Antibody Fv variants against a PadR-like transcriptional regulator

The starting design is an antibody Fv that sits against a helix and neighbouring loops of a PadR-like family transcriptional regulator from Bacillota. All structures and binding outcomes described here are computed, not measured.

Target: MANSSQLLKGILEGCILKIISRKETYGYELYNSLKLTGFEDLPEGTLYPLLIRLEKNGLLSSVSRNSPFGPKRKYYSLTKLGEEELLEFCASWSKISESVNKVLED

Starting design: VH: QLQLQESGPGLVKPSETLTLTCTVSGGSISSGVPKWVWIRQPPGKGLEWIGHIFGGRITNYNPSLKSRVTVSVDTSKNQFSLKLNSVAATDTALYYCARLRRSFFGLAFDIWGQGTLVTVSS VL: QSALTQPASVSGSPGQSITISCTGTSSVVFDDPYVSWYQQHPGKAPELMIYKANTRPSGVSDRFSGSKSGNTASLTISGLQAEDEADYYCSSVDRDAETVFGGGTKLTVL

Folding the sequences together gives this model.
Amino acid sequence: MANSSQLLKGILEGCILKIISRKETYGYELYNSLKLTGFEDLPEGTLYPLLIRLEKNGLLSSVSRNSPFGPKRKYYSLTKLGEEELLEFCASWSKISESVNKVLED
Amino acid sequence: QLQLQESGPGLVKPSETLTLTCTVSGGSISSGVPKWVWIRQPPGKGLEWIGHIFGGRITNYNPSLKSRVTVSVDTSKNQFSLKLNSVAATDTALYYCARLRRSFFGLAFDIWGQGTLVTVSS
Amino acid sequence: QSALTQPASVSGSPGQSITISCTGTSSVVFDDPYVSWYQQHPGKAPELMIYKANTRPSGVSDRFSGSKSGNTASLTISGLQAEDEADYYCSSVDRDAETVFGGGTKLTVL
């Protein structure tokens, strides 16, 4: 079936879309949000490739903003396509998680 | 086996409202998370996306038609519908309903209705 | 003025291979999951031939193959047969979740 790294990767992409849907987010802020919700072992460099892929796939858009005191940061927001894909992920996760929980019940 | 069938008038007068209905059979319109889509094809021309509804309430429309078009779902009748206001001769086309579904890592129109010709004429 | 451009027509002889191109503007999402191809015979509804840019659904001949590079997708038909004569449409989406169809390509088998 799916190996653990592929399973985690698909779940992380959905979680990334959800966090960004709440507000425009830059990479370090996103990383911290995921760790605080329970992805404690997430390597710091794991998210950058996922963000690049999500933007390439048209699910995210980004702007670089100047800071008065430091370097530019790349802020991400959902495209309308990203919003629809997030809703599909949430519905699919609800159905899949219910089924898995039933199988795993004692 | 899920099937789609369009129904509605074949002839509509200019400035009136076109209403088409797509009946889903062999499955539930509420099953899964597909997009339910209207597409049209003017005579001798290509396919034009009109709009879709997702999750029973989230709509998106072709910008060129957006001011005149509404897509809706009636789950109790297992149907979705197209309303196109203020029709003109340029709205004469073959109208299809279709299902846009994400099947294992791919998004595709996997089911199409047979199409219904709508002519806008006095 | 489609955001997906296809040649208006292509032709080939029985047994040859032909390729139909589909090129998108920068607004079109050309990642594999969104790219699909449809065959339409006269008087009939379109039929899915390729999805995920290169995957055949069950029942579609292995003479049909798809590929993608950058913002250009290609449908290749090998061993061309008379029944392949039809209109072919590519499709994808844009960042506003709008479905985009190519203008269509008429394939003539000589």
């Amino acid at each position: 079936m799916a190996n653990s790294s592929q399973l985690l990767k698909g779940i992380l992409e959905g979680c990334i879309l959800k966090i960004i849907s709440r507000k425009e987010t830059y990479g370090y802020e996103l990383y911290n949000s995921l760790k605080l919700t329970g992805f404690e072992d997430l390597p710091e460099g794991t998210l950058y490739p996922l963000l690049i892929r999500l933007e390439k796939n048209g699910l995210l858009s980004s702007v670089s903003r100047n800071s008065p005191f430091g370097p530019k940061r790349k802020y991400y927001s959902l495209t309308k396509l990203g919003e629809e894909e997030l809703l599909e992920f949430c519905a699919s996760w609800s159905k899949i998680s219910e089924s898995v929980n039933k199988v795993l019940e004692d | 086996q899920l099937q789609l069938q369009e129904s509605g008038p074949g002839l509509v007068k200019p400035s009136e409202t076109l209403t088409l209905t797509c009946t889903v059979s062999g499955g539930s319109i509420s099953s899964g998370v597909p997009k339910w889509v209207w597409i049209r094809q003017p005579p001798g021309k290509g396919l034009e996306w009109i709009g879709h509804i997702f999750g029973g309430r989230i709509t998106n429309y072709n910008p060129s038609l957006k001011s005149r078009v509404t897509v809706s779902v009636d789950t109790s009748k297992n149907q979705f519908s197209l309303k196109l206001n203020s029709v003109a001769a340029t709205d004469t086309a073959l109208y299809y309903c279709a299902r846009l579904r994400r099947s294992f890592f791919g998004l595709a129109f996997d089911i199409w209705g047979q199409g219904t010709l709508v002519t806008v004429s006095s | 003025q489609s955001a997906l451009t296809q040649p208006a027509s292509v032709s080939g002889s029985p047994g040859q291979s032909i390729t139909i191109s589909c090129t998108g503007t920068s607004s079109v999402v050309f990642d594999d999951p969104y790219v699909s191809w449809y065959q339409q015979h006269p008087g009939k509804a379109p039929e899915l031939m390729i999805y995920k840019a290169n995957t055949r659904p069950s029942g579609v001949s292995d003479r049909f193959s798809g590929s993608k590079s950058g913002n250009t997708a290609s449908l290749t038909i090998s061993g061309l047969q008379a029944e392949d004569e039809a209109d072919y449409y590519c499709s994808s989406v844009d960042r506003d979740a709008e479905t985009v169809f190519g203008g269509g390509t008429k394939l003539t088998v000589l």

Numbering is sequential along each chain, and residues without a VH or VL label belong to the target. The contacted helix mixes nonpolar Leu81, Leu87 and Ala91 with acidic Glu84, Glu85 and Glu88. VH Val33, VH Phe54 and VH Ile58 gather around Leu87 and Glu88. VH Lys35 and VH His52 make polar contacts with Glu84, and VH Arg102 pairs with Glu85. VL surrounds Leu81 and reaches across to Asn57 and Gly58. Each design is made from the best so far, called the reference, which at first is the starting design.

Predicted binding after mutating VH phenylalanine 54 to tyrosine is worse than that of the reference. The original CDR-H2 ring lies against Glu84, Leu87 and Glu88. The variant cannot be placed reliably, so a cost for burying the added hydroxyl is only a possibility.

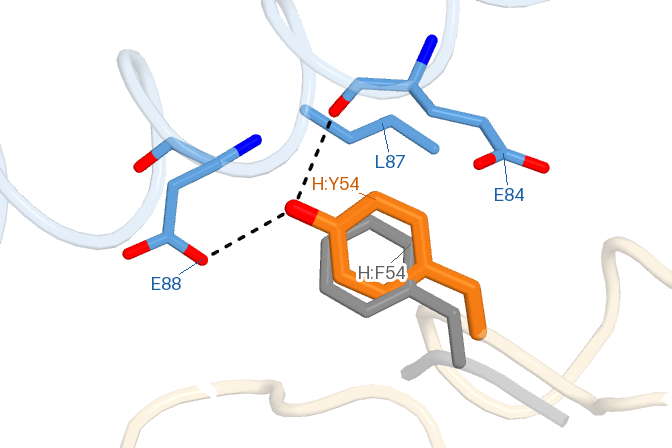
VH phenylalanine 54 to tyrosine beside Glu84, Leu87 and Glu88, with the old side chain gray, the new one orange and target residues blue. Here and below, any dashes link polar atoms that lie close in one sampled model; a bond that most other predictions lack is treated as absent in the text.

The VL tyrosine 34 to glutamate design underperforms the reference by a wide margin in modelled binding. This CDR-L1 tyrosine covers Leu81, and the variant has no dependable pose. Glutamate probably gives up that nonpolar cover while bringing negative charge toward an acidic helix.

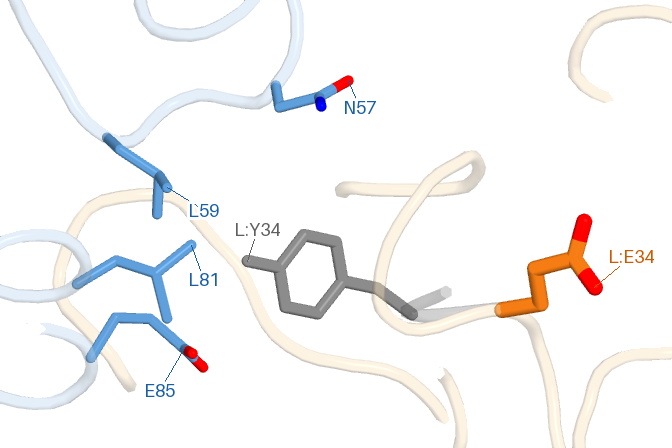
VL tyrosine 34 to glutamate, with Asn57, Leu59, Leu81 and Glu85.

Consider VH valine 33 to arginine together with VH arginine 102 to tyrosine. The pair badly hurts predicted binding. In the reference, the CDR-H1 valine touches Glu88 and Ala91, while the CDR-H3 arginine forms a salt bridge with Glu85. The new arrangement is uncertain; losing the bridge or putting a charge beside Ala91 could each contribute.

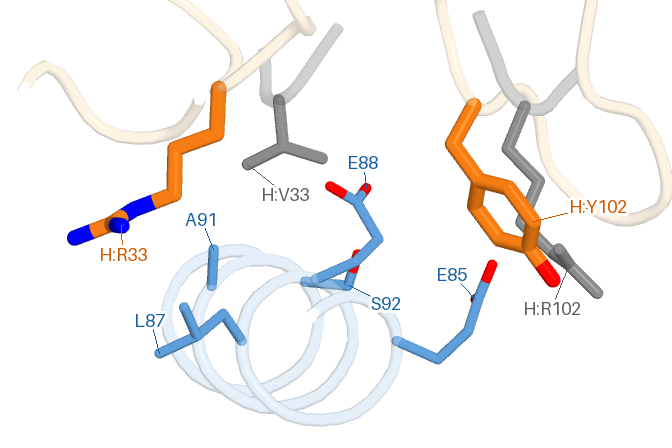
VH valine 33 to arginine and VH arginine 102 to tyrosine, with Glu85, Glu88 and Ala91.

With VH phenylalanine 54 to tyrosine and VH arginine 102 to aspartate, affinity is expected to sink far below the reference. No trustworthy pose emerges. The tyrosine is already unfavorable alone, and replacing the positive partner of Glu85 with an acid plausibly adds repulsion.

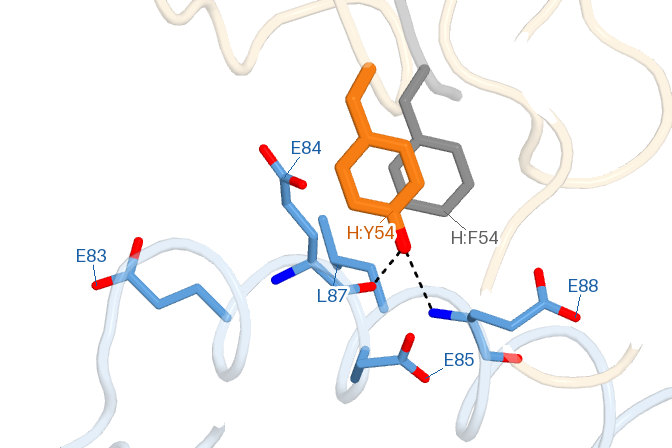
VH phenylalanine 54 to tyrosine in the paired design, with Glu84, Leu87 and Glu88.

Computation places VL arginine 95 to threonine about level with the reference, so arginine stays. Both versions of this CDR-L3 residue rest against Gly58 and Thr79 and form main-chain hydrogen bonds with the backbone of Lys80 and Leu81. Those bonds need no particular side chain, which may explain the tolerance.

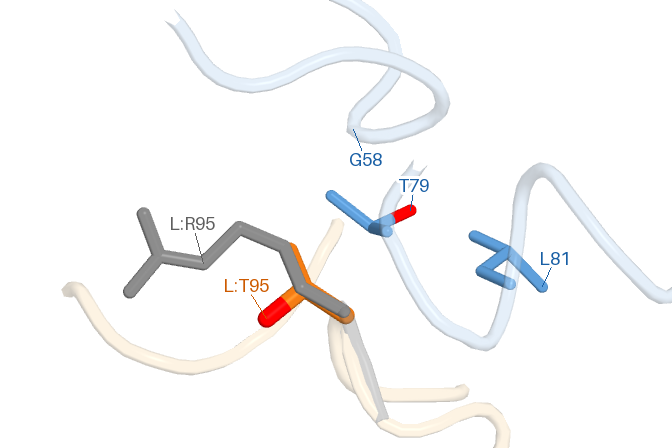
VL arginine 95 to threonine, with Gly58, Thr79 and Leu81.

With VL aspartate 94 to proline in place, the target is predicted to be engaged far worse than by the reference. The aspartate only grazes Leu81, but it adjoins the backbone bonds of VL Arg95. Proline restricts the main chain and may distort this stretch, although there is no reliable pose to confirm it.

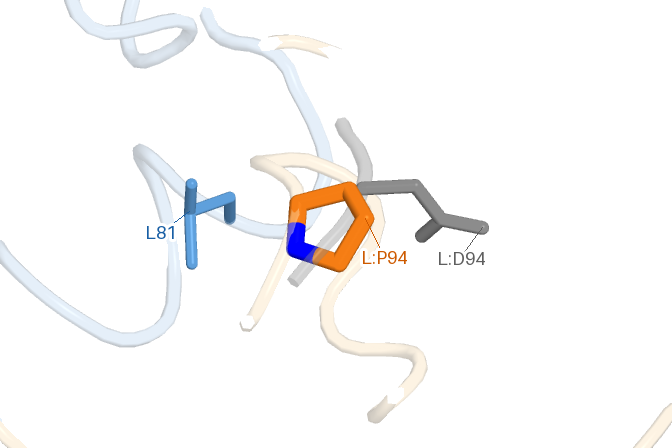
VL aspartate 94 to proline laid onto the earlier design's pose, beside Leu81.

Modelled binding after mutating VL aspartate 31 to serine is better than that of the reference. The CDR-L1 aspartate simply lies against Asn57, whereas serine keeps that contact and adds a hydrogen bond. A small neutral hydroxyl seems to suit the asparagine better. This design becomes the reference.

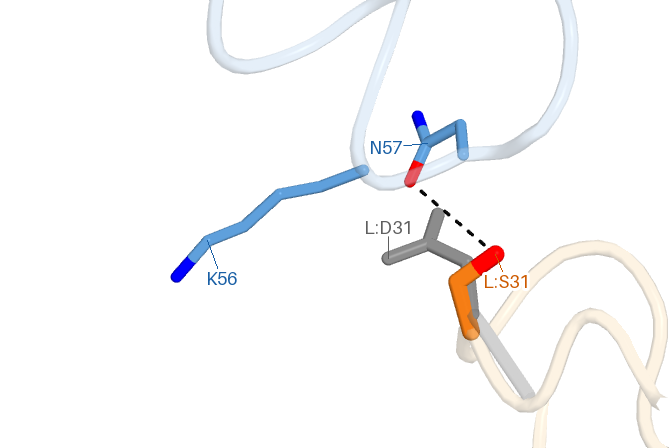
VL aspartate 31 to serine, with Lys56 and Asn57.

The VH isoleucine 58 to threonine design roughly parallels the reference in predicted binding and is not adopted. In the current reference this CDR-H2 isoleucine only brushes Leu87. Threonine, similarly branched but smaller and more polar, settles against that leucine without evident benefit.

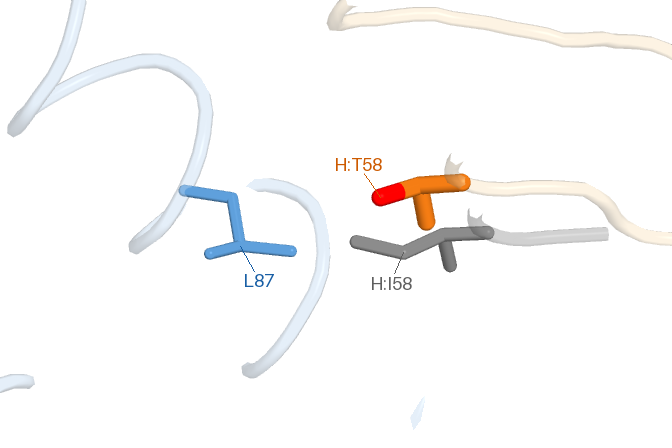
VH isoleucine 58 to threonine, beside Leu87.

Take VH histidine 52 to asparagine with VH arginine 102 to histidine. Together they hurt computed binding. The hydrogen bond from VH position 52 to Glu84 disappears. VH His102 still touches Glu88 and bonds to Ser92, but lacks the arginine's salt bridges to Glu85 and Glu88. Leaving these acids with fewer partners is the likely cost, though it cannot be divided between the mutations.

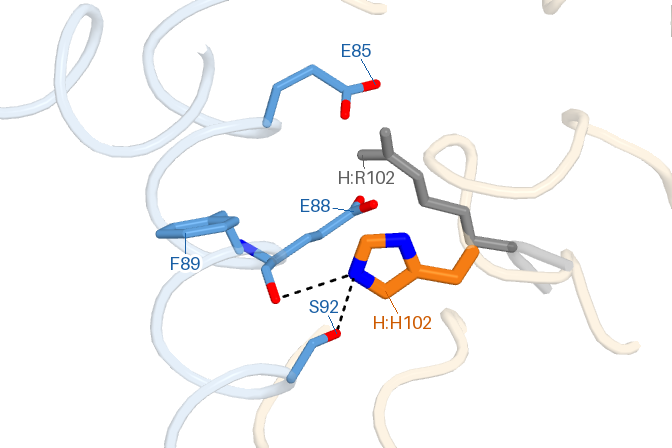
VH arginine 102 to histidine, with Glu85, Glu88 and Ser92.

The predicted affinity of the VL valine 93 to phenylalanine design falls below the reference. Valine in CDR-L3 fits against Leu81, while phenylalanine keeps no consistent contact with the target. The ring is presumably too large for the space.

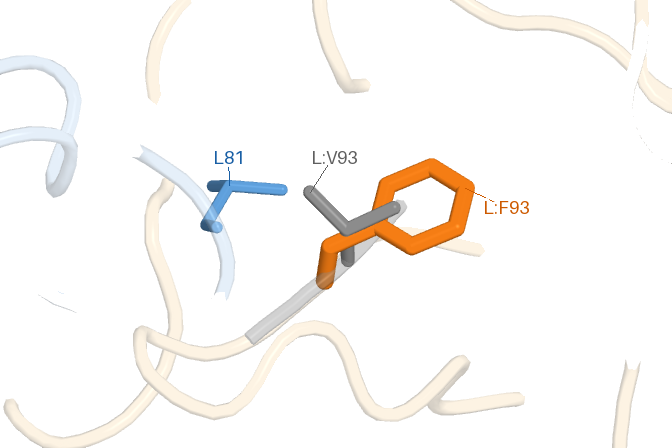
VL valine 93 to phenylalanine, beside Leu81.

Modelling places VH valine 33 to phenylalanine, combined with VH phenylalanine 54 to leucine, above the reference. Where the valine reaches only Glu88 in the reference, the new ring spans Leu87, Glu88 and Ala91. VH position 54 shifts from Leu87 and Glu88 to Glu84 and Leu87. Nearby, VH Lys35 gains a salt bridge to Glu88, VH Ser103 bonds to Glu85, and VH Arg102 trades its Glu85 bridge for a hydrogen bond to Ser92. Broader nonpolar coverage may explain the gain, but neither mutation is tested alone. Both carry forward.

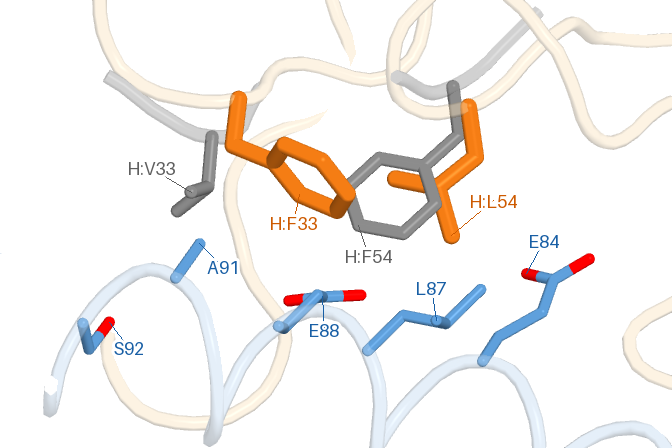
VH valine 33 to phenylalanine and VH phenylalanine 54 to leucine, with Glu84, Leu87, Glu88 and Ala91.

With VH isoleucine 58 to threonine and VL aspartate 94 to threonine in place, the target is predicted to be engaged better than by the reference. The contacts do not explain this: the first position still meets Leu87, the second still skims Leu81, and the VH Ser103 bond to Glu85 is lost. Removing an acid near an acidic surface might help, since the VH mutation alone is neutral in an earlier background, but the VL mutation is not isolated. Both enter the reference.

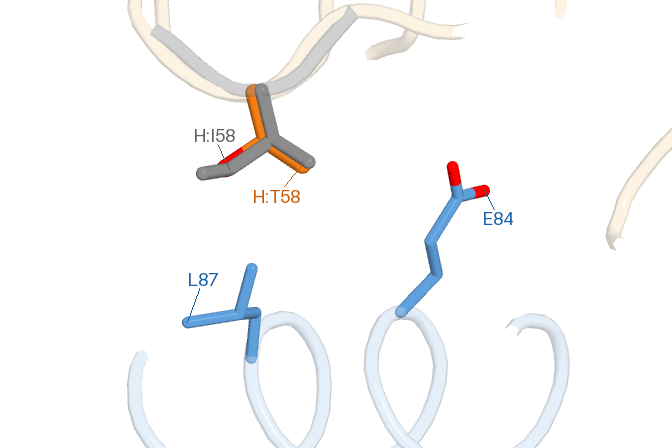
VH isoleucine 58 to threonine, with Glu84 and Leu87.

Computed binding after mutating VL arginine 95 to serine is on par with the reference, which is retained. Serine gives up the arginine's contact with Gly58 and its bond to the Glu55 backbone. It gains a backbone hydrogen bond to Thr79, and VL Ser31 gains a bond to the Lys56 backbone. The main-chain pairing with Lys80 and Leu81 persists and again appears to be what matters.

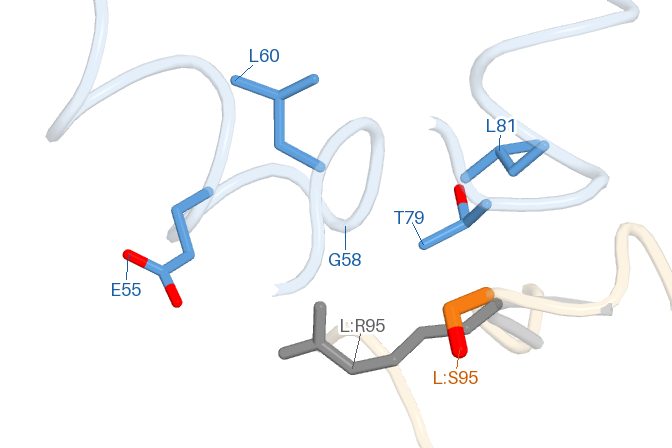
VL arginine 95 to serine, with Glu55, Gly58, Thr79 and Leu81.

The design with VH threonine 58 to aspartate and VL serine 31 to aspartate underperforms the reference in predicted binding. VH Asp58 keeps the Leu87 contact and forms a salt bridge with Lys80, but sits close to the like-charged Glu84. VL Asp31 bridges to Lys56 and bonds to the Asn57 backbone in place of serine's bond to that residue. Repulsion and the loss of the favorable serine may outweigh the new bridges.

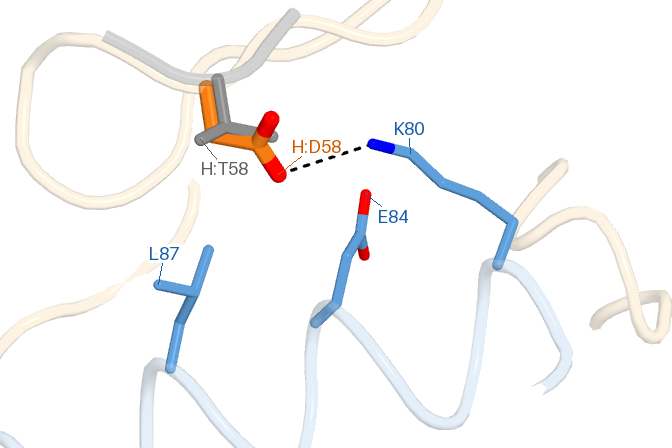
VH threonine 58 to aspartate, with Lys80, Glu84 and Leu87.

Consider VH leucine 54 to lysine. It greatly hurts modelled binding. Leucine lies across Glu84, Leu87 and Glu88; lysine touches Glu84 and forms a salt bridge with Glu88 but leaves Leu87. A charge pair apparently cannot replace nonpolar packing here, even among acids.

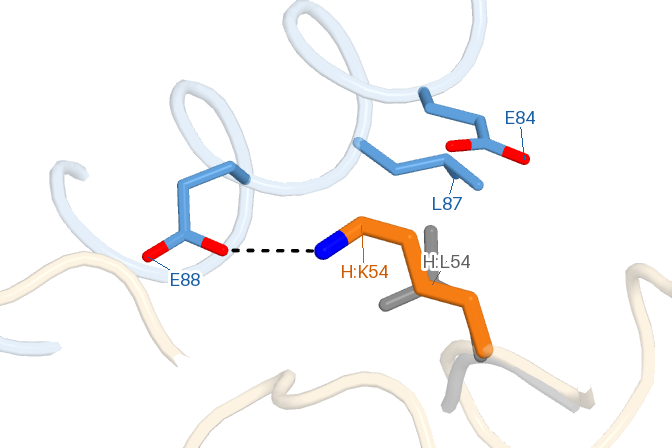
VH leucine 54 to lysine, with Glu84, Leu87 and Glu88.

With VH phenylalanine 33 to isoleucine and VL glutamate 98 to aspartate, affinity is expected to drop below the reference. Isoleucine retains Ala91 but loses Leu87 and Glu88, while VH Lys35 gains packing against Glu84. Neither acid at VL position 98 in CDR-L3 holds a lasting target contact, so the missing ring is the likelier cause, though this is not tested separately.

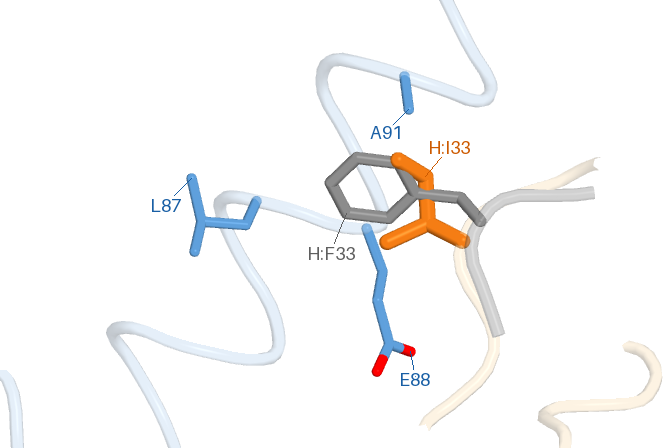
VH phenylalanine 33 to isoleucine, with Leu87, Glu88 and Ala91.

The best design overall carries VH Phe33, VH Leu54, VH Thr58, VL Ser31 and VL Thr94. Its predicted binding is far better than that of the starting design, and its interface is modelled with confidence.

Final design: VH: QLQLQESGPGLVKPSETLTLTCTVSGGSISSGFPKWVWIRQPPGKGLEWIGHILGGRTTNYNPSLKSRVTVSVDTSKNQFSLKLNSVAATDTALYYCARLRRSFFGLAFDIWGQGTLVTVSS VL: QSALTQPASVSGSPGQSITISCTGTSSVVFSDPYVSWYQQHPGKAPELMIYKANTRPSGVSDRFSGSKSGNTASLTISGLQAEDEADYYCSSVTRDAETVFGGGTKLTVL

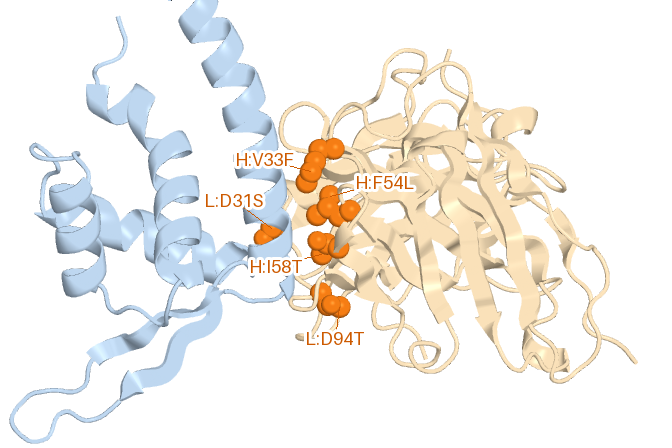
The final complex, with the target pale blue, the binder pale orange and side chains that differ from the start as orange spheres.

The predictions favor a binder that covers the helix's nonpolar residues and supplies partners for its glutamates. Around Leu87 and Ala91, that means an aromatic ring at VH position 33 paired with leucine at VH position 54, with threonine acceptable at VH position 58. VH Lys35 and VH His52 serve Glu84, and VH Arg102 serves Glu85 and Glu88. Leu81 is enclosed by VL Tyr34 and the compact VL Val93 and VL Ala97, while Asn57 is suited by a small hydroxyl at VL position 31. VL position 95 appears to work through its backbone and accepts arginine, threonine or serine.

The predictions disfavor acids at VL positions 31 and 34, tyrosine or lysine at VH position 54, a bulky ring at VL position 93 and proline at VL position 94. Designs that replace VH Arg102 or put an acid at VH position 58 also fare worse, though always alongside another mutation. A new salt bridge is not expected to pay when it costs packing on Leu87 or brings like charges together.